# Reviewing a nanobody against an XRE family transcriptional regulator

The starting design is a 121-residue nanobody modelled against an XRE family transcriptional regulator from Micrococcales, possibly a single domain of that protein. All structures and effects on binding described here come from prediction, and none from experiment.

Target sequence: MATTVRHDQRPGLRAHEDSIRLPFSELVSQLRDILGVRVVAYIGGVKSARSVSTWAEGASKPSEADQQRLRDAFYAAALLRESYDATTVQSWFRGMNPALNDEAPAQVLREGDQMKAARDVITAAKSFAHIG

Starting nanobody: QVQLVESGGGLVQAGGSLRLSCTASGYTGIFFLMAWYRQAPGKERELVAAISSGGATNYADSVKGRFTISRDNTKNTVSLQMDSLKPEDTAVYYCNAQKPGEDGIFLKHFWGQGTQVTVSS

Modelled complex:
């Protein structure tokens, strides 16, 4: 039996829309459910799970640049979740990736040039999910 | 030191079956994820199937319903049962296992040397 029996939205469209439109606290909450608190903290530039919790609760926000890094991470994670379970998506973020010069996607998002890093990670995610 | 050894590859007619097996040595813990990847000539390596430590599975769309991944955590073995094989499944198949590194953020990947699967029409 095919996994789809009706026409749904185009692949990745909802992930992209949510990455832009979700309130930051909700985006962090969903991202943490996929990647785990330590990966979210790393991408967001903090060492503390408490900082991630305060973001998810809406009690604080990191810098605008770090908010955007987390939105870019969310876009990649959410589009992968269309094809893969959370454990596989988390593995993808945490492991060296040949398409990313053998760096992990989480590392590229944290340490790379922000605009280039976002493009490279999202392109690699689309390729891994076989979307466009 | 972690080493992965694949077995079970070979030549088979379309519609046939093969079972790949991969055993990890040099690690007594439970891998975060074990997986099979494949690479056909001139193509990028692609994920075929993955299985988490808790037994949750994922499959590439092209193999769903035909391939089954399983793992035995006590032997650190991952297997791929491949049924209804097609010429398009011809590739080198690589075993992959992943465990957390010392930082707890990133995963160390371990790869086998690969085993050839050839499906003739």
């Amino acid at each position: 039996m095919a996994t789809t029996v009706r026409h749904d939205q185009r692949p990745g469209l909802r992930a992209h829309e949510d990455s832009i439109r979700l309130p930051f606290s909700e985006l962090v909450s969903q991202l943490r459910d996929i990647l785990g608190v330590r990966v979210v903290a790393y991408i967001g530039g903090v060492k503390s799970a408490r900082s991630v919790s305060t973001w998810a609760e809406g009690a604080s926000k990191p810098s605008e640049a770090d908010q955007q890094r987390l939105r870019d991470a969310f876009y990649a994670a959410a589009l992968l979740r269309e094809s893969y379970d959370a454990t596989t998506v988390q593995s993808w973020f945490r492991g060296m990736n040949p398409a990313l010069n053998d760096e992990a996607p989480a590392q590229v998002l944290r340490e790379g040039d922000q605009m280039k890093a976002a493009r490279d990670v999202i392109t690699a995610a689309k390729s891994f999910a076989h979307i466009g | 030191q972690v080493q992965l050894v694949e077995s079970g590859g070979g030549l088979v007619q379309a519609g046939g079956s093969l079972r790949l097996s991969c055993t990890a040595s040099g690690y007594t813990g439970i891998f975060f994820l074990m997986a099979w990847y494949r690479q056909a000539p001139g193509k990028e390596r692609e994920l075929v199937a993955a299985i988490s430590s808790g037994g949750a599975t994922n499959y590439a769309d092209s193999v769903k319903g035909r391939f089954t991944i399983s793992r035995d955590n006590t032997k650190n073995t991952v297997s791929l049962q491949m049924d209804s094989l097609k010429p398009e499944d011809t590739a080198v198949y690589y075993c992959n296992a992943q465990k957390p590194g010392e930082d707890g953020i990133f995963l160390k990947h371990f790869w086998g040397q690969g085993t050839q699967v050839t499906v003739s029409s």

Residues are numbered sequentially along each chain, without an antibody numbering scheme. The nanobody's CDR3 lies against target R38, Y42, S91, R94, A104 and Q107. F32 in CDR1 rests on the helix bearing target T87, Q90 and S91, while CDR2 meets target Y84, D85 and T87, and framework L47 touches target Y84 and F128. Each step mutates the baseline, meaning the best design so far, and is judged against it.

## Step 1: F to Y at position 32

Binder F32, in CDR1, packs against target T87, Q90 and S91. Changing it to tyrosine is predicted to be harmful, so the baseline stands. Y32 keeps all three contacts and adds a hydrogen bond to Q90. That bond may not repay the cost of taking the hydroxyl out of water.

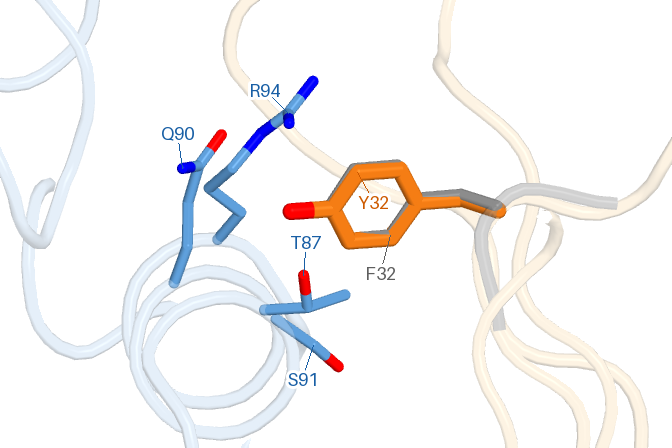
F to Y at position 32 beside target T87, Q90, S91 and R94, with the old side chain gray, the new one orange and target residues blue. Dashes in these pictures mark polar contacts in a single prediction; some don't hold up in repeat predictions, and the text doesn't count them.

## Step 2: A to P at position 56

In CDR2, binder A56 only grazes target D85. Proline here is predicted to be harmless but no improvement, and alanine stays. P56 makes the same faint contact, suggesting that this peripheral spot tolerates a stiffer backbone without profiting from it.

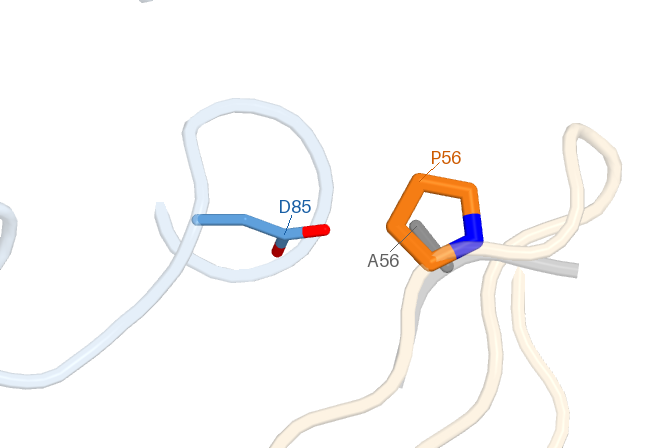
A to P at position 56, shown with target D85.

## Step 3: L to N at position 107

Binder L107, in CDR3, packs on target S91 and R94 and forms a backbone-to-backbone hydrogen bond with R94. The mutation to asparagine is computed to be highly unfavorable and is dropped. The nanobody no longer has a reliable predicted placement. A polar amide is probably a poor substitute for leucine against the hydrocarbon stem of R94.

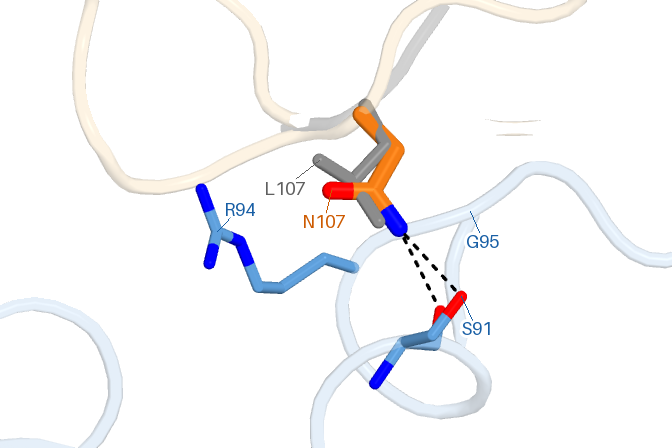
L to N at position 107, with target S91, R94 and G95.

## Step 4: F to L at position 106

The ring of binder F106, in CDR3, lies among target Y42, R94, A104 and Q107. Replacing it with leucine is predicted to be harmful, and phenylalanine remains. L106 reaches only Y42 and Q107, so a broad, flat ring seems to fill this space better than a smaller branched chain.

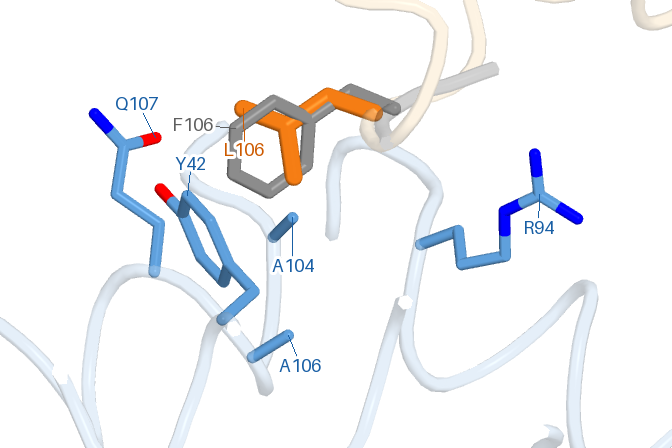
F to L at position 106 among target Y42, R94, A104, A106 and Q107.

## Step 5: Q to D at position 98

Binder Q98, in CDR3, hydrogen-bonds to target S91. Aspartate is computed to be favorable and enters the baseline. D98 keeps the bond, and binder L33 now packs on S91 too. A short carboxylate may accept the serine's hydrogen bond well while letting CDR1 settle closer.

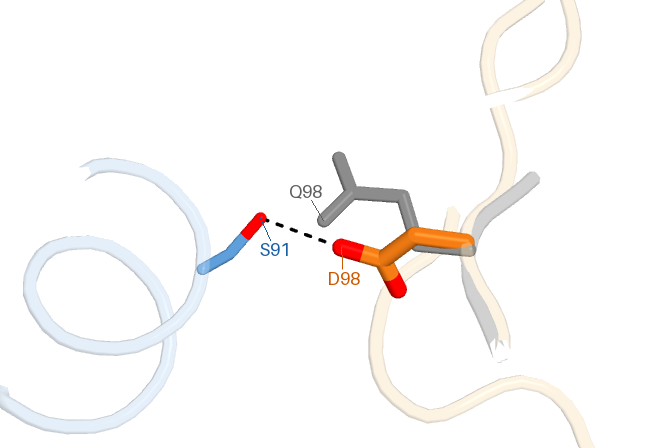
Q to D at position 98, next to target S91.

## Step 6: P to E at position 100

Binder P100, also in CDR3, has no consistent contact with the target. The mutation to glutamate is predicted to be helpful and is carried forward with D98. E100 forms a salt bridge with target R94, and the backbone of binder D103 gains a hydrogen bond to target R38. Binder L33 loses its packing on S91, and F106 its packing on R94. The charge pair probably outweighs those losses, though removing proline may also let the loop adjust.

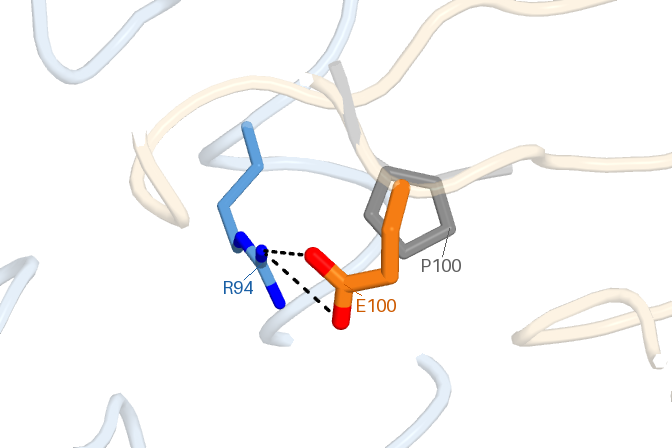
P to E at position 100, drawn with target R94.

## Step 7: I to F at position 105

In the current baseline, CDR3 residue I105 packs on target Y42 and hydrogen-bonds to target R94 through its backbone. Phenylalanine is predicted to be very harmful and is not adopted.

F105 keeps these contacts and also packs on target R38, V39 and R94. Binder E100 gains a salt bridge to R38, and L33 touches S91 again. However, the backbone of binder G104 switches its hydrogen bond from R94 to R38, and D103 loses its bond to R38. The ring appears to win contacts by disturbing the loop's fit.

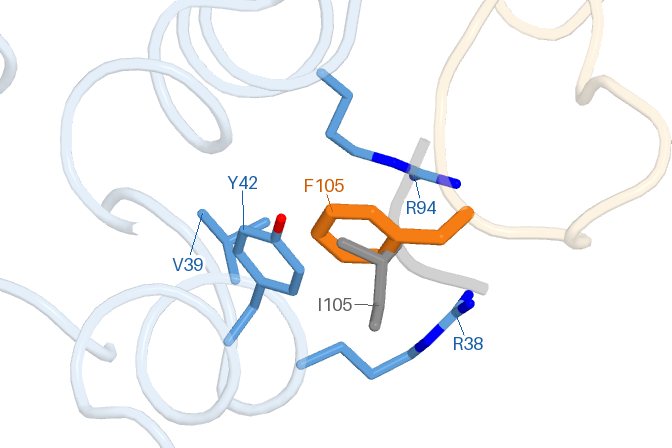
I to F at position 105, with target R38, V39, Y42 and R94.

## Step 8: F to Y at position 32 and I to F at position 105

Two earlier mutations are combined, replacing binder F32 on target T87, Q90 and S91, and binder I105 on target Y42. Together they are computed to be strongly unfavorable, and neither is kept. Y32 now touches only T87 and S91, while F105 spreads as before, with the same shift in the backbone bonds of binder D103 and G104. Each mutation is predicted to be harmful alone, and there is no sign that one rescues the other.

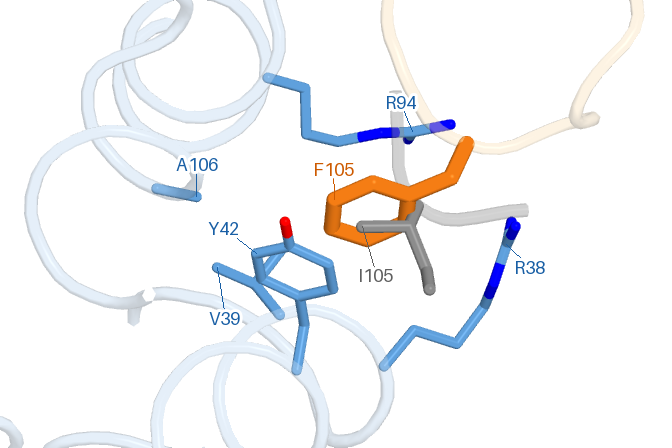
The I to F mutation at position 105 in the double mutant, with target R38, V39, Y42, R94 and A106.

## Step 9: S to D at position 52

Binder S52, in CDR2, rests against target T87. Aspartate is computed to be roughly neutral, which leaves serine in place. D52 touches the same threonine, and its charge finds no evident partner.

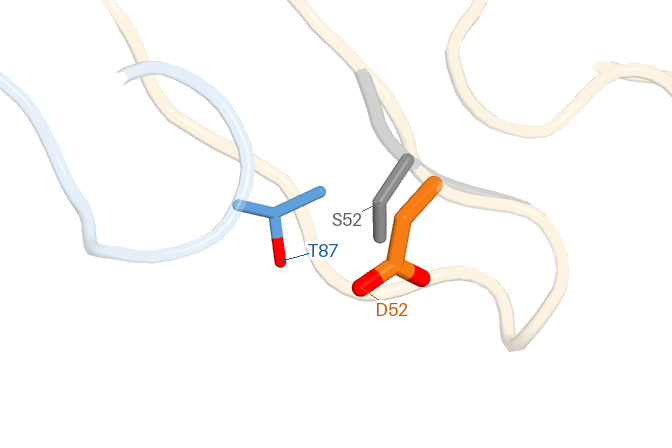
S to D at position 52, beside target T87.

## Step 10: I to Y at position 105

Tyrosine now replaces binder I105, which packs on target Y42. The mutation is predicted to be harmful, and the baseline keeps isoleucine. Y105 touches target R38 and Y42 and retains its backbone bond to R94, while binder L33 and F106 regain packing on S91 and R94, respectively. As with phenylalanine, binder G104 loses its bond to R94, again suggesting that a ring unsettles the loop.

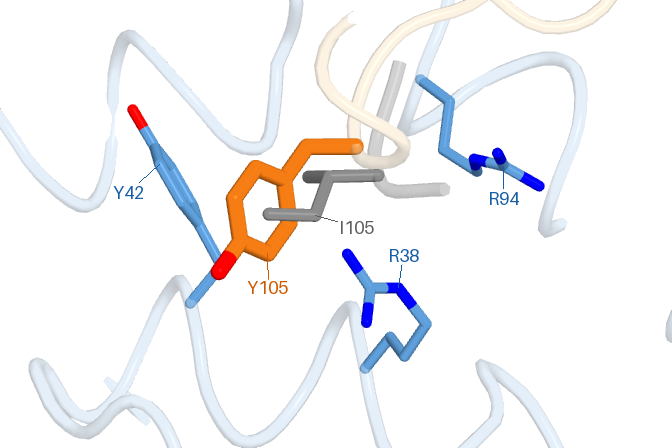
I to Y at position 105, shown with target R38, Y42 and R94.

## Step 11: L to A at position 107

This step trims binder L107, which lies on target S91 and R94, to alanine. The effect is predicted to be severely harmful, so leucine stays. No dependable binding arrangement emerges. Since alanine is nonpolar, polarity alone cannot explain both this result and the asparagine one; the position seems to need hydrophobic bulk.

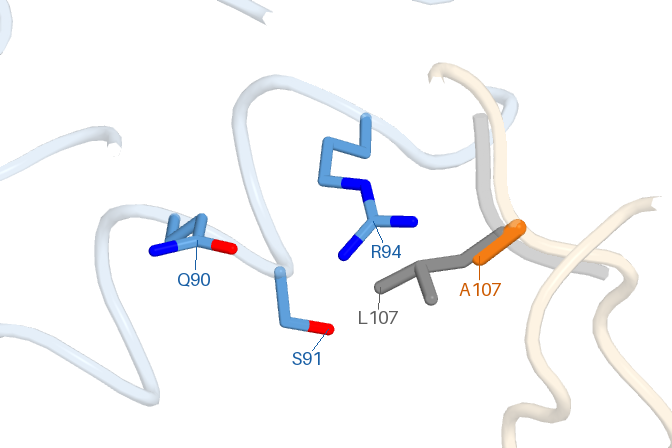
L to A at position 107, with target Q90, S91 and R94.

## Step 12: D to R at position 98

Arginine reverses the charge of binder D98, the hydrogen-bond partner of target S91. This is computed to be unfavorable, and aspartate is retained. R98 bonds to both the side chain and backbone of S91, and binder F106 regains R94. Binder H109 moves from target G95 to M96, and binder Y37 loses target F128. A long, positive side chain may shift the nanobody and sit poorly in the vicinity of target R94.

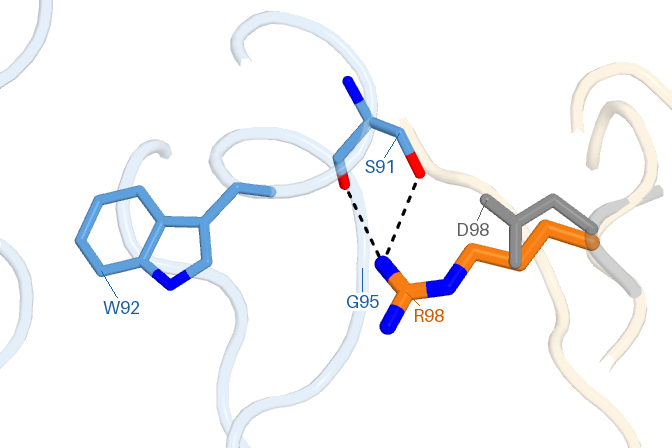
D to R at position 98, near target S91, W92 and G95.

## Step 13: G to A at position 104

Binder G104, in CDR3, contributes a backbone hydrogen bond to target R94. Adding a methyl group is predicted to be harmless, without a clear gain, so glycine stays. The new alanine preserves the bond and packs on target R38. There seems to be room for a small side chain, but little reward.

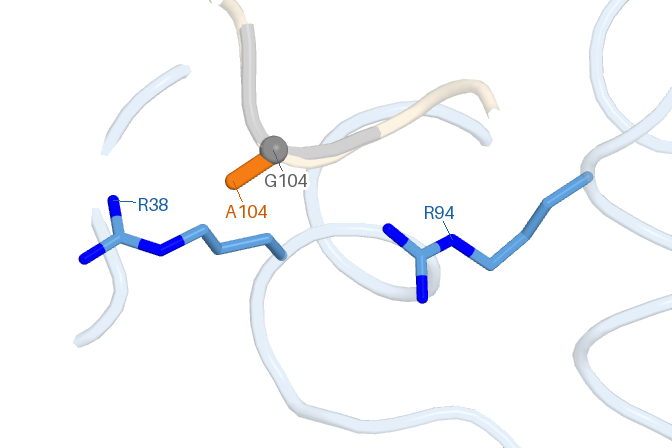
G to A at binder position 104, with target R38 and R94.

## Step 14: I to L at position 105

Binder I105, on target Y42, is exchanged for its isomer leucine. This is predicted to be harmful and is set aside. L105 keeps Y42 and the backbone bond to R94 and adds target V39; binder F106 regains R94, while binder N58 loses its packing on target D85. The contacts offer no clear explanation. With both rings also disfavored, isoleucine's branching next to the backbone may be what suits this loop.

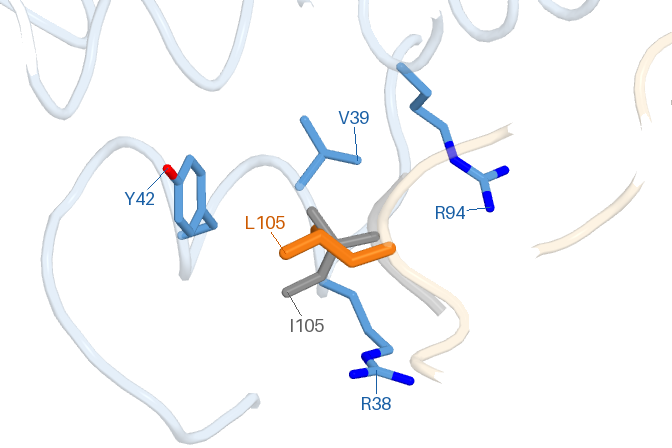
I to L at position 105 among target R38, V39, Y42 and R94.

## Step 15: A to S at position 50 and L to V at position 107

Binder A50, in CDR2, just brushes target T88, while binder L107 packs on target S91 and R94. Changing them to serine and valine is computed to be favorable, and both join the baseline.

S50 lightly touches target D85 and T88. V107 gives up S91 but keeps the packing and backbone bond with R94. Elsewhere, binder L33 gains T87, F106 regains R94, and framework E44 hydrogen-bonds to target H130. Binder Y37 and L47 leave target F128, and S52 leaves T87. The nanobody seems to reseat itself, but neither mutation is tested alone, so neither can take the credit.

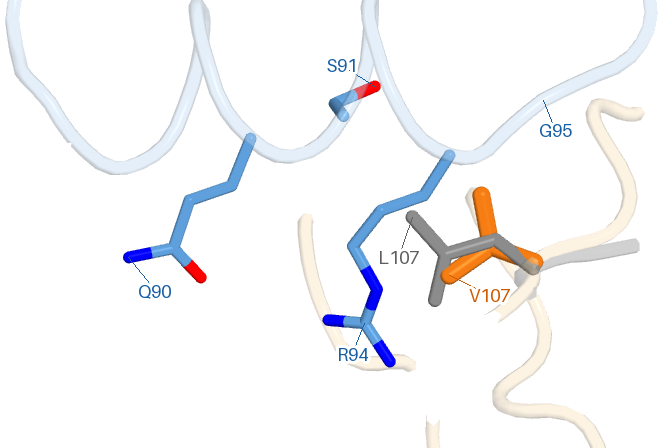
The L to V mutation at position 107 in the double mutant, with target Q90, S91, R94 and G95.

## Step 16: V to A at position 107

Binder V107, which packs on and backbone-bonds to target R94, is shortened to alanine. The mutation is computed to be highly unfavorable, and valine remains. Once again the nanobody cannot be placed with confidence. Leucine and valine both support a predicted complex while alanine and asparagine do not, implying that a branched hydrophobic side chain helps hold this backbone against R94.

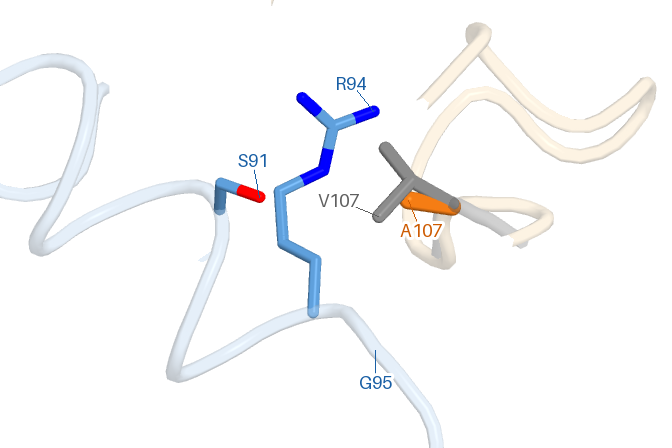
V to A at position 107, beside target S91, R94 and G95.

## Step 17: D to L at position 98

Leucine takes the place of binder D98, which hydrogen-bonds to target S91. It is predicted to be very harmful and is discarded. L98 packs on S91 but cannot hydrogen-bond through its side chain. Binder F32 loses Q90, L33 loses T87, and E44 loses its bond to H130. Glutamine, aspartate and arginine all bond to S91, so leaving that hydroxyl without its partner is a likely cause.

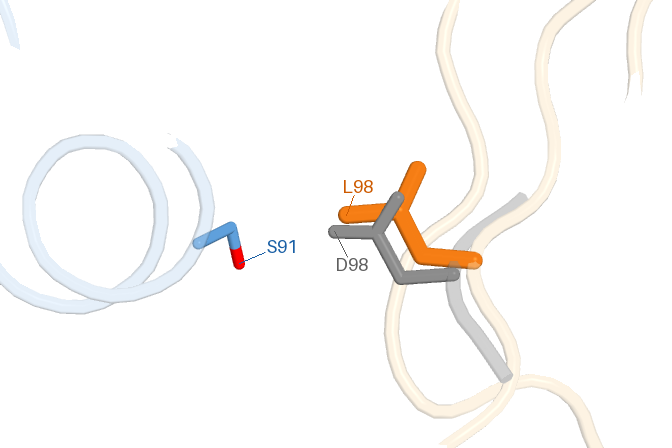
D to L at position 98, drawn with target S91.

## Step 18: N to R at position 58

Binder N58, in CDR2, packs on target D85. Arginine here is computed to be strongly unfavorable, so asparagine stays. R58 still touches D85 and hydrogen-bonds to the backbone of target S83, but forms no salt bridge with the aspartate. These contacts do not account for so large a penalty, though the longer side chain may fit poorly against this loop.

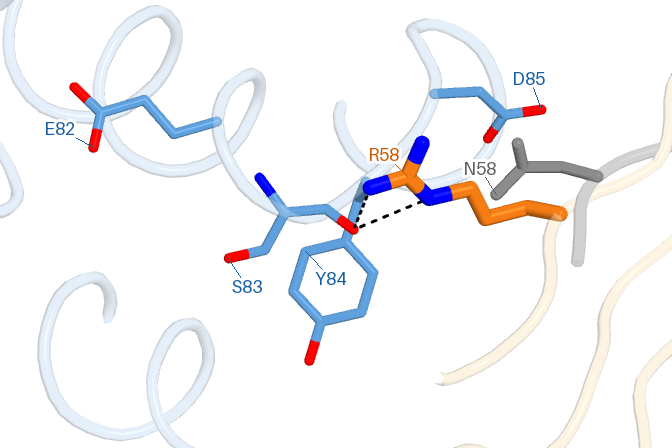
N to R at position 58, with target E82, S83, Y84 and D85.

## The resulting design

The best design is the baseline from step 15. It carries A to S at position 50, Q to D at position 98, P to E at position 100 and L to V at position 107. It is predicted to bind far better than the starting nanobody, and its interface is modelled with confidence.

Final nanobody: QVQLVESGGGLVQAGGSLRLSCTASGYTGIFFLMAWYRQAPGKERELVASISSGGATNYADSVKGRFTISRDNTKNTVSLQMDSLKPEDTAVYYCNADKEGEDGIFVKHFWGQGTQVTVSS

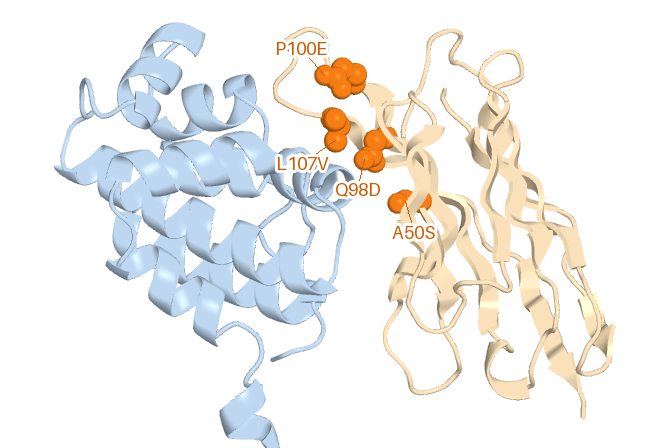
The final complex, with the target pale blue, the nanobody pale orange and side chains that differ from the start as orange spheres.

## What this target wants from a binder

The predictions favor a CDR3 organized around target R94, with backbone hydrogen bonds from binder positions 104, 105 and 107 and a salt bridge from glutamate at 100. They favor isoleucine at 105 against target Y42, phenylalanine at 106 among target Y42, R94, A104 and Q107, and valine or leucine at 107. Target S91 is best served by a short hydrogen-bond acceptor at binder position 98, with aspartate leading the residues tried.

Outside CDR3, the predictions prefer phenylalanine to tyrosine at 32, against target T87, Q90 and S91, and asparagine to arginine at 58, against target D85. Serine at 50 is supported only together with valine at 107. The mutations tried at binder positions 52, 56 and 104 make little computed difference.

The largest predicted penalties come from alanine or asparagine at 107, phenylalanine at 105, leucine at 98 and arginine at 58. Tyrosine or leucine at 105, leucine at 106 and arginine at 98 are also disfavored. Extra contacts alone are a poor guide, since several mutations add packing or hydrogen bonds and are still predicted to be harmful.